Nanobody mutations against a DUF465 protein

The target is a DUF465 domain-containing protein from Pseudomonadota: MFADKEELIRQELYELQMEHQALDAMIHRMAGEATVDQLQIRRLKKTKLRLKDRIEHLRSELIPDLDA

The starting nanobody, numbered sequentially along its chain, is: QVQLQESGGGLVQAGGSLRLSCAASGNISSDNFIGWYRQAPGKEREFVAGIYGHYPAYADSVKGRFTISRDNAKNTVYLQMNSLKPEDTAVYYCAAFSEGDLQYYWGQGTQVTVSS

Here is the predicted structure of the unmutated complex.
Amino acid sequence: MFADKEELIRQELYELQMEHQALDAMIHRMAGEATVDQLQIRRLKKTKLRLKDRIEHLRSELIPDLDA
Amino acid sequence: QVQLQESGGGLVQAGGSLRLSCAASGNISSDNFIGWYRQAPGKEREFVAGIYGHYPAYADSVKGRFTISRDNAKNTVYLQMNSLKPEDTAVYYCAAFSEGDLQYYWGQGTQVTVSS
Repeated sequence: MFADKEELIRQELYELQMEHQALDAMIHRMAGEATVDQLQIRRLKKTKLRLKDRIEHLRSELIPDLDA
Repeated sequence: QVQLQESGGGLVQAGGSLRLSCAASGNISSDNFIGWYRQAPGKEREFVAGIYGHYPAYADSVKGRFTISRDNAKNTVYLQMNSLKPEDTAVYYCAAFSEGDLQYYWGQGTQVTVSS
């Protein structure tokens, strides 16, 4: 088994992208409720944004010079 | 440190039902996003159903057939699977997603096989 740093980063990227999709589904479910806690929706949307930022950071570690 | 143990998988004929359980140990709060994911041979792992607080969410492919629930006293999440189809055949994983460290904590998986 080869569990080097690049492989671990790629595994994490896949998992974060999958969770981003799962949170999107949850947010849509909650937004459809007549009586939903808007603070909880905002919290999940903030978590989605944090996922996007983490994904971008991890991608930069795989390709160190993206801004060339 | 979170550990998840799935159970309830097996072989069932199409149209049948199974109930999967995900028992948690460690620091799982009732407000964590806890979900079920599945992976068929040669395919990507995909979201099936999740629960956040008391709000359930489902992938379109399982809506109306699967129900997620939780028992906080037992620290356990359940997936009731009804009207099973051969395309539901997969290894089913329970996972908790931690908002604090943006990480999944995975169980080991349980096999579900639906024969036609």

All structures are computer models, and the effects on binding are predicted from them rather than measured.

Problem: What do p.Ile51Val in CDR2 and p.Leu102Ile in CDR3 do to the starting nanobody?

Solution: The mutant ranks far worse, so the start remains the baseline. Ile51 only grazes target Met26, while Leu102 lies against target Arg50 and Leu51. The mutant has no reliable pose, leaving the cause unclear.

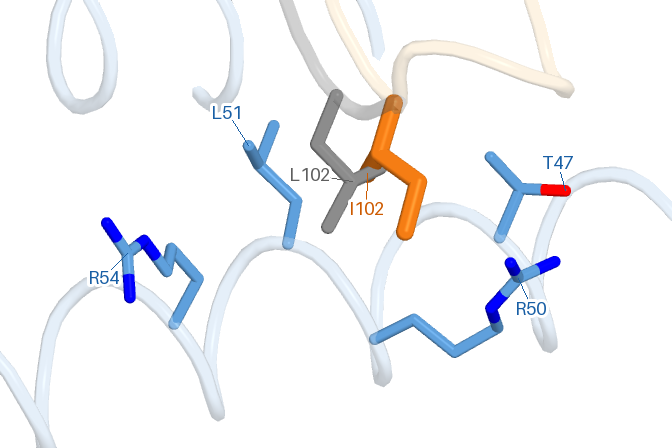
p.Leu102Ile near target Arg50 and Leu51, with the old side chain gray, the new one orange and target residues blue. In every panel, a dashed line is a polar contact in that particular model; a bond that most other predictions lack is treated as absent in the text.

Problem: How does p.Phe33Trp in CDR1 fare with p.Leu102Thr?

Solution: It scores below the baseline and is dropped. Phe33 rests on target Ala22, Leu23 and Met26. Tryptophan may crowd this patch, or threonine may cover less than Leu102, but the pose is too uncertain to tell.

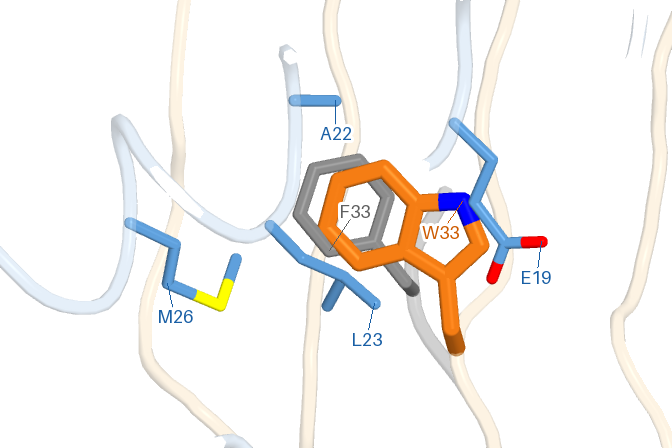
p.Phe33Trp beside target Ala22, Leu23 and Met26.

Problem: What follows from p.Ser30Asp in CDR1 and p.Pro56Thr in CDR2?

Solution: The pair is predicted to stabilize the complex and becomes the baseline. Ser30 has no steady contact, Asp30 merely brushes target Gln40, and Thr56 keeps proline's backbone hydrogen bond to target Arg29. Nearby, binder Tyr55 gains a hydrogen bond to the target's Asp37 backbone and binder Ala57 reaches target Ala25, so the benefit may be indirect.

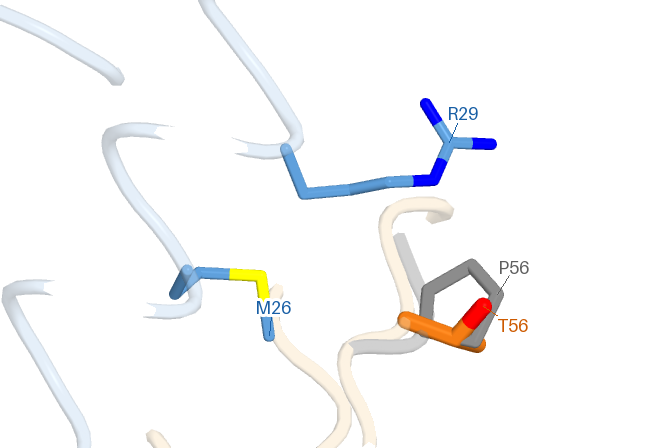
p.Pro56Thr with target Met26 and Arg29.

Problem: What happens in CDR3 with p.Glu99Leu and p.Gly100Asn?

Solution: This mutant ranks higher, and both mutations are carried forward. Leu99 gives up glutamate's salt bridge to target Arg43 but still packs against Arg43 and Thr47, adding Leu44. Where glycine hardly met the target, Asn100 hydrogen-bonds to Arg43 and, through backbone, to Arg50. The pair plausibly adds nonpolar contact while still giving the arginine a polar partner.

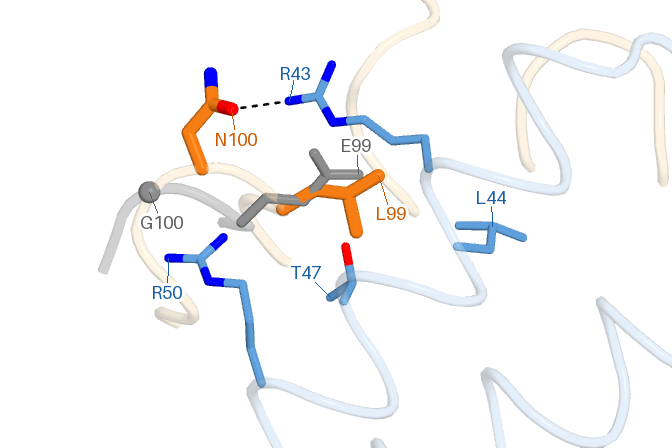
p.Glu99Leu and p.Gly100Asn among target Arg43, Leu44, Thr47 and Arg50.

Problem: Where does p.Tyr52His in CDR2 rank when joined by p.Phe97Met in CDR3?

Solution: Far lower, so the baseline stays. Tyr52 spans target Met26, Met30, Gln40 and Leu44, whereas the smaller histidine reaches only Leu44. Met97 keeps phenylalanine's contacts with target Glu19 and Leu51 and adds Leu23. Lost coverage at 52 is a likely cost, though methionine may contribute.

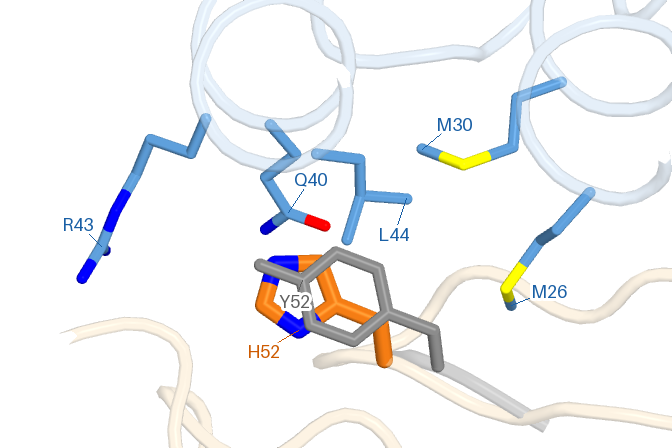
p.Tyr52His with target Met26, Met30, Gln40 and Leu44.

Problem: What is the effect of p.Gly50Arg in CDR2 with p.Leu102Asn?

Solution: They are predicted to destabilize the complex greatly and are discarded. No dependable pose emerges. Arginine may not fit where Gly50 skims target Met26, and polar asparagine may suit target Leu51 less than leucine does.

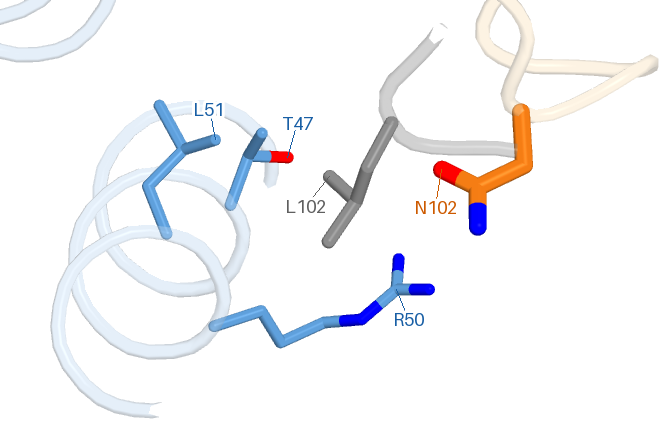
p.Leu102Asn, overlaid on the baseline pose, near target Thr47, Arg50 and Leu51.

Problem: How do p.Asp31Ile and p.Phe33Leu, both in CDR1, compare with the baseline?

Solution: They score far below it and are not kept. Asp31 forms a salt bridge with target Arg43, but isoleucine finds no steady partner. Phe33 covers target Glu19, Ala22, Leu23 and Met26, and leucine retains only Leu23. Binder Tyr104 also loses its hydrogen bonds to Glu19. Both charge pairing and packing appear to suffer.

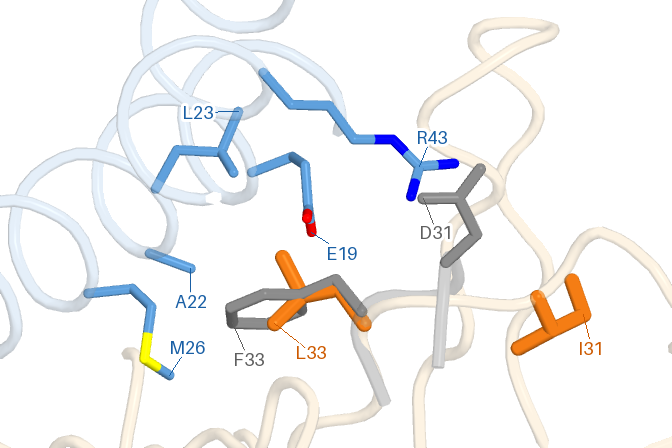
p.Asp31Ile and p.Phe33Leu with target Glu19, Ala22, Leu23, Met26 and Arg43.

Problem: What about p.Asp31Asn with p.Phe97Leu?

Solution: The mutant ranks about level, and the baseline is retained. Asn31 replaces the salt bridge to target Arg43 with a hydrogen bond. Leu97 stays on target Glu19 and trades Leu51 for Leu23. A neutral polar partner for the arginine may suffice, although opposing effects could be cancelling.

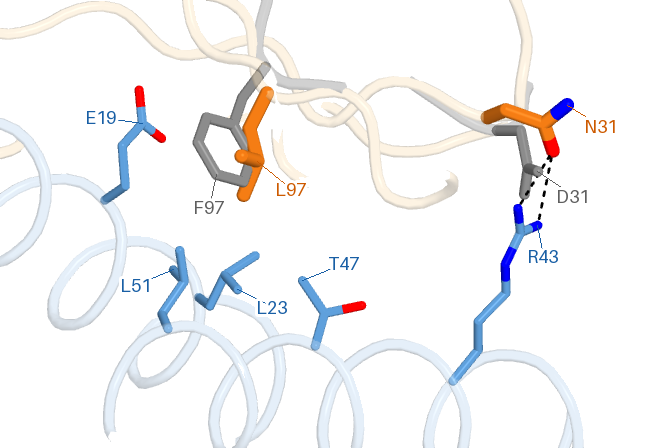
p.Asp31Asn and p.Phe97Leu near target Glu19, Leu23, Arg43 and Leu51.

Problem: What comes of pairing p.Tyr55Thr in CDR2 with p.Phe97Met?

Solution: The result ranks much worse and is set aside. Tyr55 lies on target Met30 and Glu33 and hydrogen-bonds to the Asp37 backbone. The shorter threonine touches Met26 and Met30 but misses the loop holding Glu33 and Asp37. Met97 again broadens its contacts, yet it appears in two poor mutants, so it cannot be cleared.

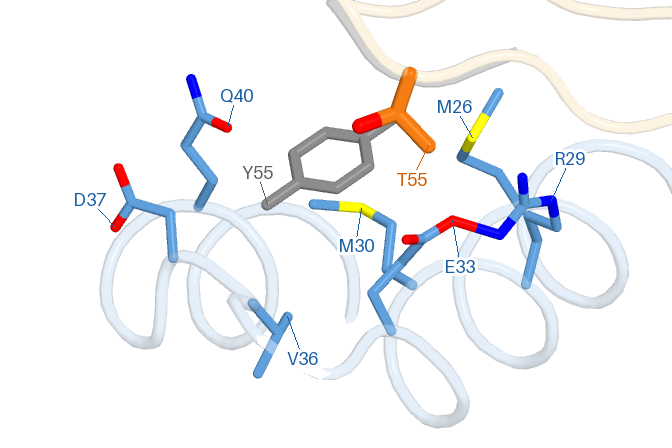
p.Tyr55Thr beside target Met26, Met30, Glu33 and Asp37.

Problem: How does CDR3 respond to p.Phe97Ile and p.Leu99Asn?

Solution: The mutant scores below the baseline, which stands. Ile97 keeps target Leu51 but loses Glu19. Asn99 exchanges leucine's packing on target Arg43, Leu44 and Thr47 for a hydrogen bond to Thr47, and binder Asn100 loses its bond to Arg43. The new polar contact apparently does not repay these losses.

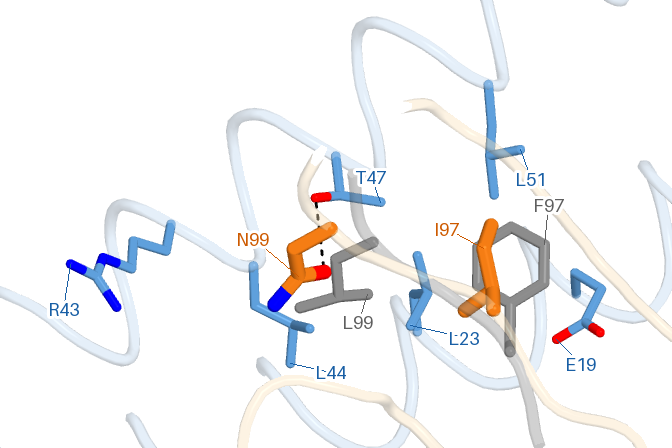
p.Phe97Ile and p.Leu99Asn with target Glu19, Arg43, Leu44, Thr47 and Leu51.

Problem: What if p.Asp31Tyr accompanies p.Phe33Leu?

Solution: Marked destabilization is predicted, and neither is adopted. Tyr31 leans on target Gln40 instead of pairing with Arg43, while Leu33 touches target Ala22 and Leu23 but misses Glu19 and Met26. Both Leu33 mutants also lose the salt bridge, so the two costs cannot be separated.

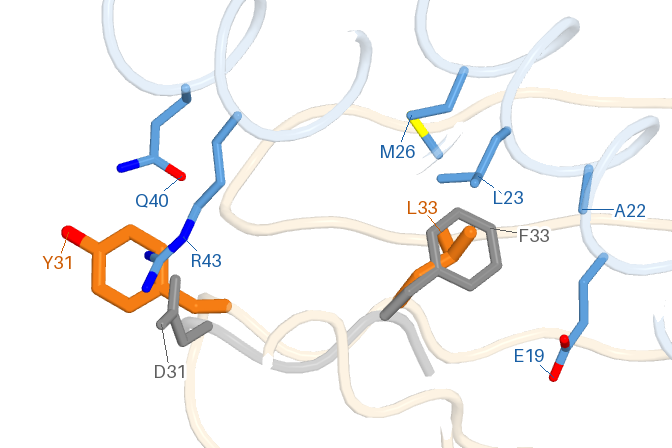
p.Asp31Tyr and p.Phe33Leu near target Ala22, Leu23, Met26, Gln40 and Arg43.

Problem: Where do p.Phe33Tyr and the CDR2 mutation p.Gly53Arg place the design?

Solution: It ranks far lower, leaving the baseline unchanged. Tyr33 holds target Ala22 and Met26 but loses Glu19 and Leu23. Arg53 packs against and hydrogen-bonds to target Gln40, which glycine scarcely reached, but brings a positive charge close to target Arg43. Repulsion, a hydroxyl on a largely nonpolar patch, or both could be responsible.

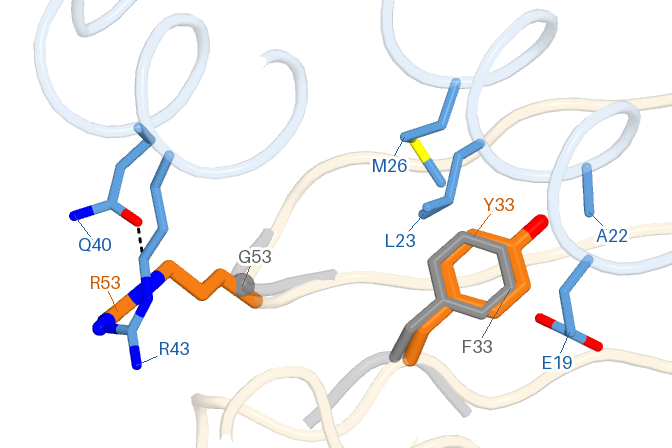
p.Phe33Tyr and p.Gly53Arg with target Ala22, Leu23, Met26, Gln40 and Arg43.

Problem: What do p.Tyr55Asn and p.Leu102Gln do together?

Solution: They score well below the baseline and are left behind. Asn55 keeps target Met30 and hydrogen-bonds to Gln40 but loses Glu33 and Asp37. Gln102 only grazes target Arg50 and leaves Leu51, as does binder Phe97. These polar replacements seem to weaken packing at two separate sites.

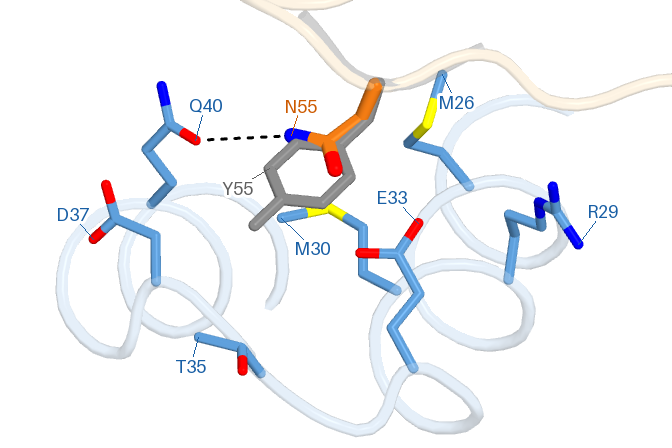
p.Tyr55Asn among target Met30, Glu33, Asp37 and Gln40.

Problem: How do p.Ala57Val in CDR2 and p.Asp101Thr in CDR3 fare?

Solution: The mutant ranks better and becomes the baseline. Valine meets target Ala25 and Met26, as alanine does, perhaps filling the space more fully. Position 101 has no steady contact before or after. Elsewhere, binder Tyr55 gains target Met26 while Tyr52 loses it, and binder Phe33 loses target Ala22. The contacts do not clearly explain the improvement.

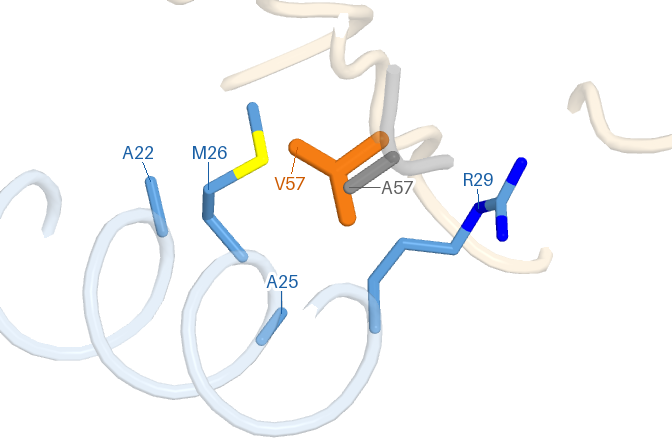
p.Ala57Val next to target Ala25 and Met26.

Problem: What results from p.Tyr52Trp with the CDR3 mutation p.Tyr104Pro?

Solution: The pair is predicted to destabilize the complex and is not retained. Trp52 adds target Met30 to tyrosine's Gln40 and Leu44. Pro104 still touches target Glu15 and Glu19 but, lacking a donor, loses tyrosine's hydrogen bonds to both. Binder Tyr37 also loses its bond to Glu19, so weakened polar contact is a plausible cost.

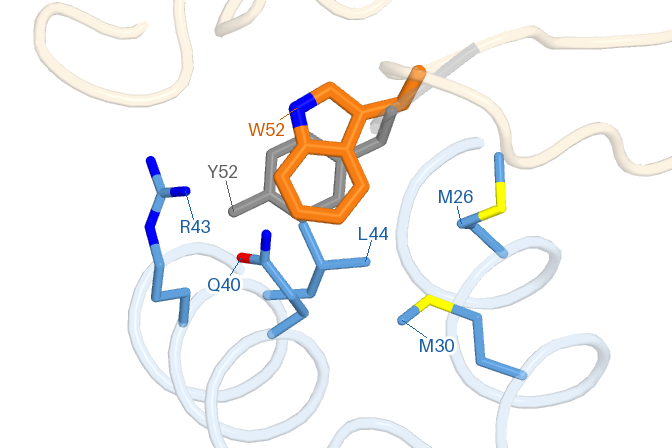
p.Tyr52Trp with target Met30, Gln40 and Leu44.

Problem: And if p.Tyr52Trp comes with p.His54Gly in CDR2?

Solution: This too ranks lower, and the baseline holds. Trp52 again adds target Met30, and neither residue at 54 has a steady contact. Binder Tyr55 loses its hydrogen bond to the target's Asp37 backbone, possibly because glycine loosens CDR2 or tryptophan shifts it. Neither Trp52 mutant turns wider contact into a gain.

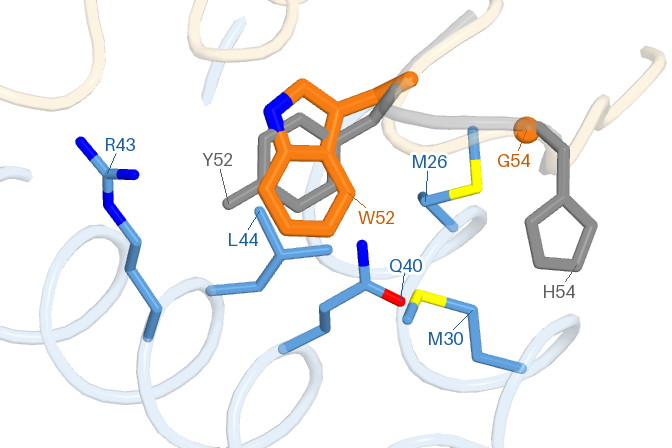
p.Tyr52Trp, from the mutant also carrying p.His54Gly, near target Met30, Gln40 and Leu44.

The best design carries p.Ser30Asp, p.Pro56Thr, p.Ala57Val, p.Glu99Leu, p.Gly100Asn and p.Asp101Thr. It ranks far above the start, with a confidently modelled interface: QVQLQESGGGLVQAGGSLRLSCAASGNISDDNFIGWYRQAPGKEREFVAGIYGHYTVYADSVKGRFTISRDNAKNTVYLQMNSLKPEDTAVYYCAAFSLNTLQYYWGQGTQVTVSS

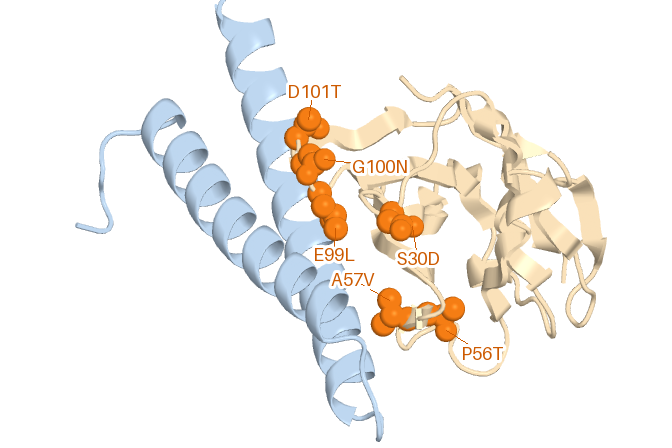
The final complex, with the target pale blue, the binder pale orange and side chains that differ from the start as orange spheres.

What does this target want? Every mutation comes paired, so preferences at single positions are inferences. The predictions favor aromatic and nonpolar cover for its helices: binder Phe33 on Leu23 and Met26, Tyr52 on Gln40 and Leu44, Val57 on Ala25 and Met26, Leu99 on Leu44 and Thr47, and Phe97 and Leu102 on Leu51. Leucine may also serve at 97.

They also favor well-placed polar partners: binder Asp31 (or perhaps asparagine) and Asn100 for target Arg43, Tyr55 for the Asp37 backbone, and Tyr104 for Glu15 and Glu19. The unmutated framework residues Tyr37, Glu44, Arg45 and Phe47 hold the target's stretch from Tyr14 to Ala22.

The predictions argue against placing positive charge near target Arg43, shrinking or enlarging the binder's rings at 33 and 52, shortening Tyr55, removing the hydrogen bonds of Tyr104, and making Leu99 or Leu102 polar.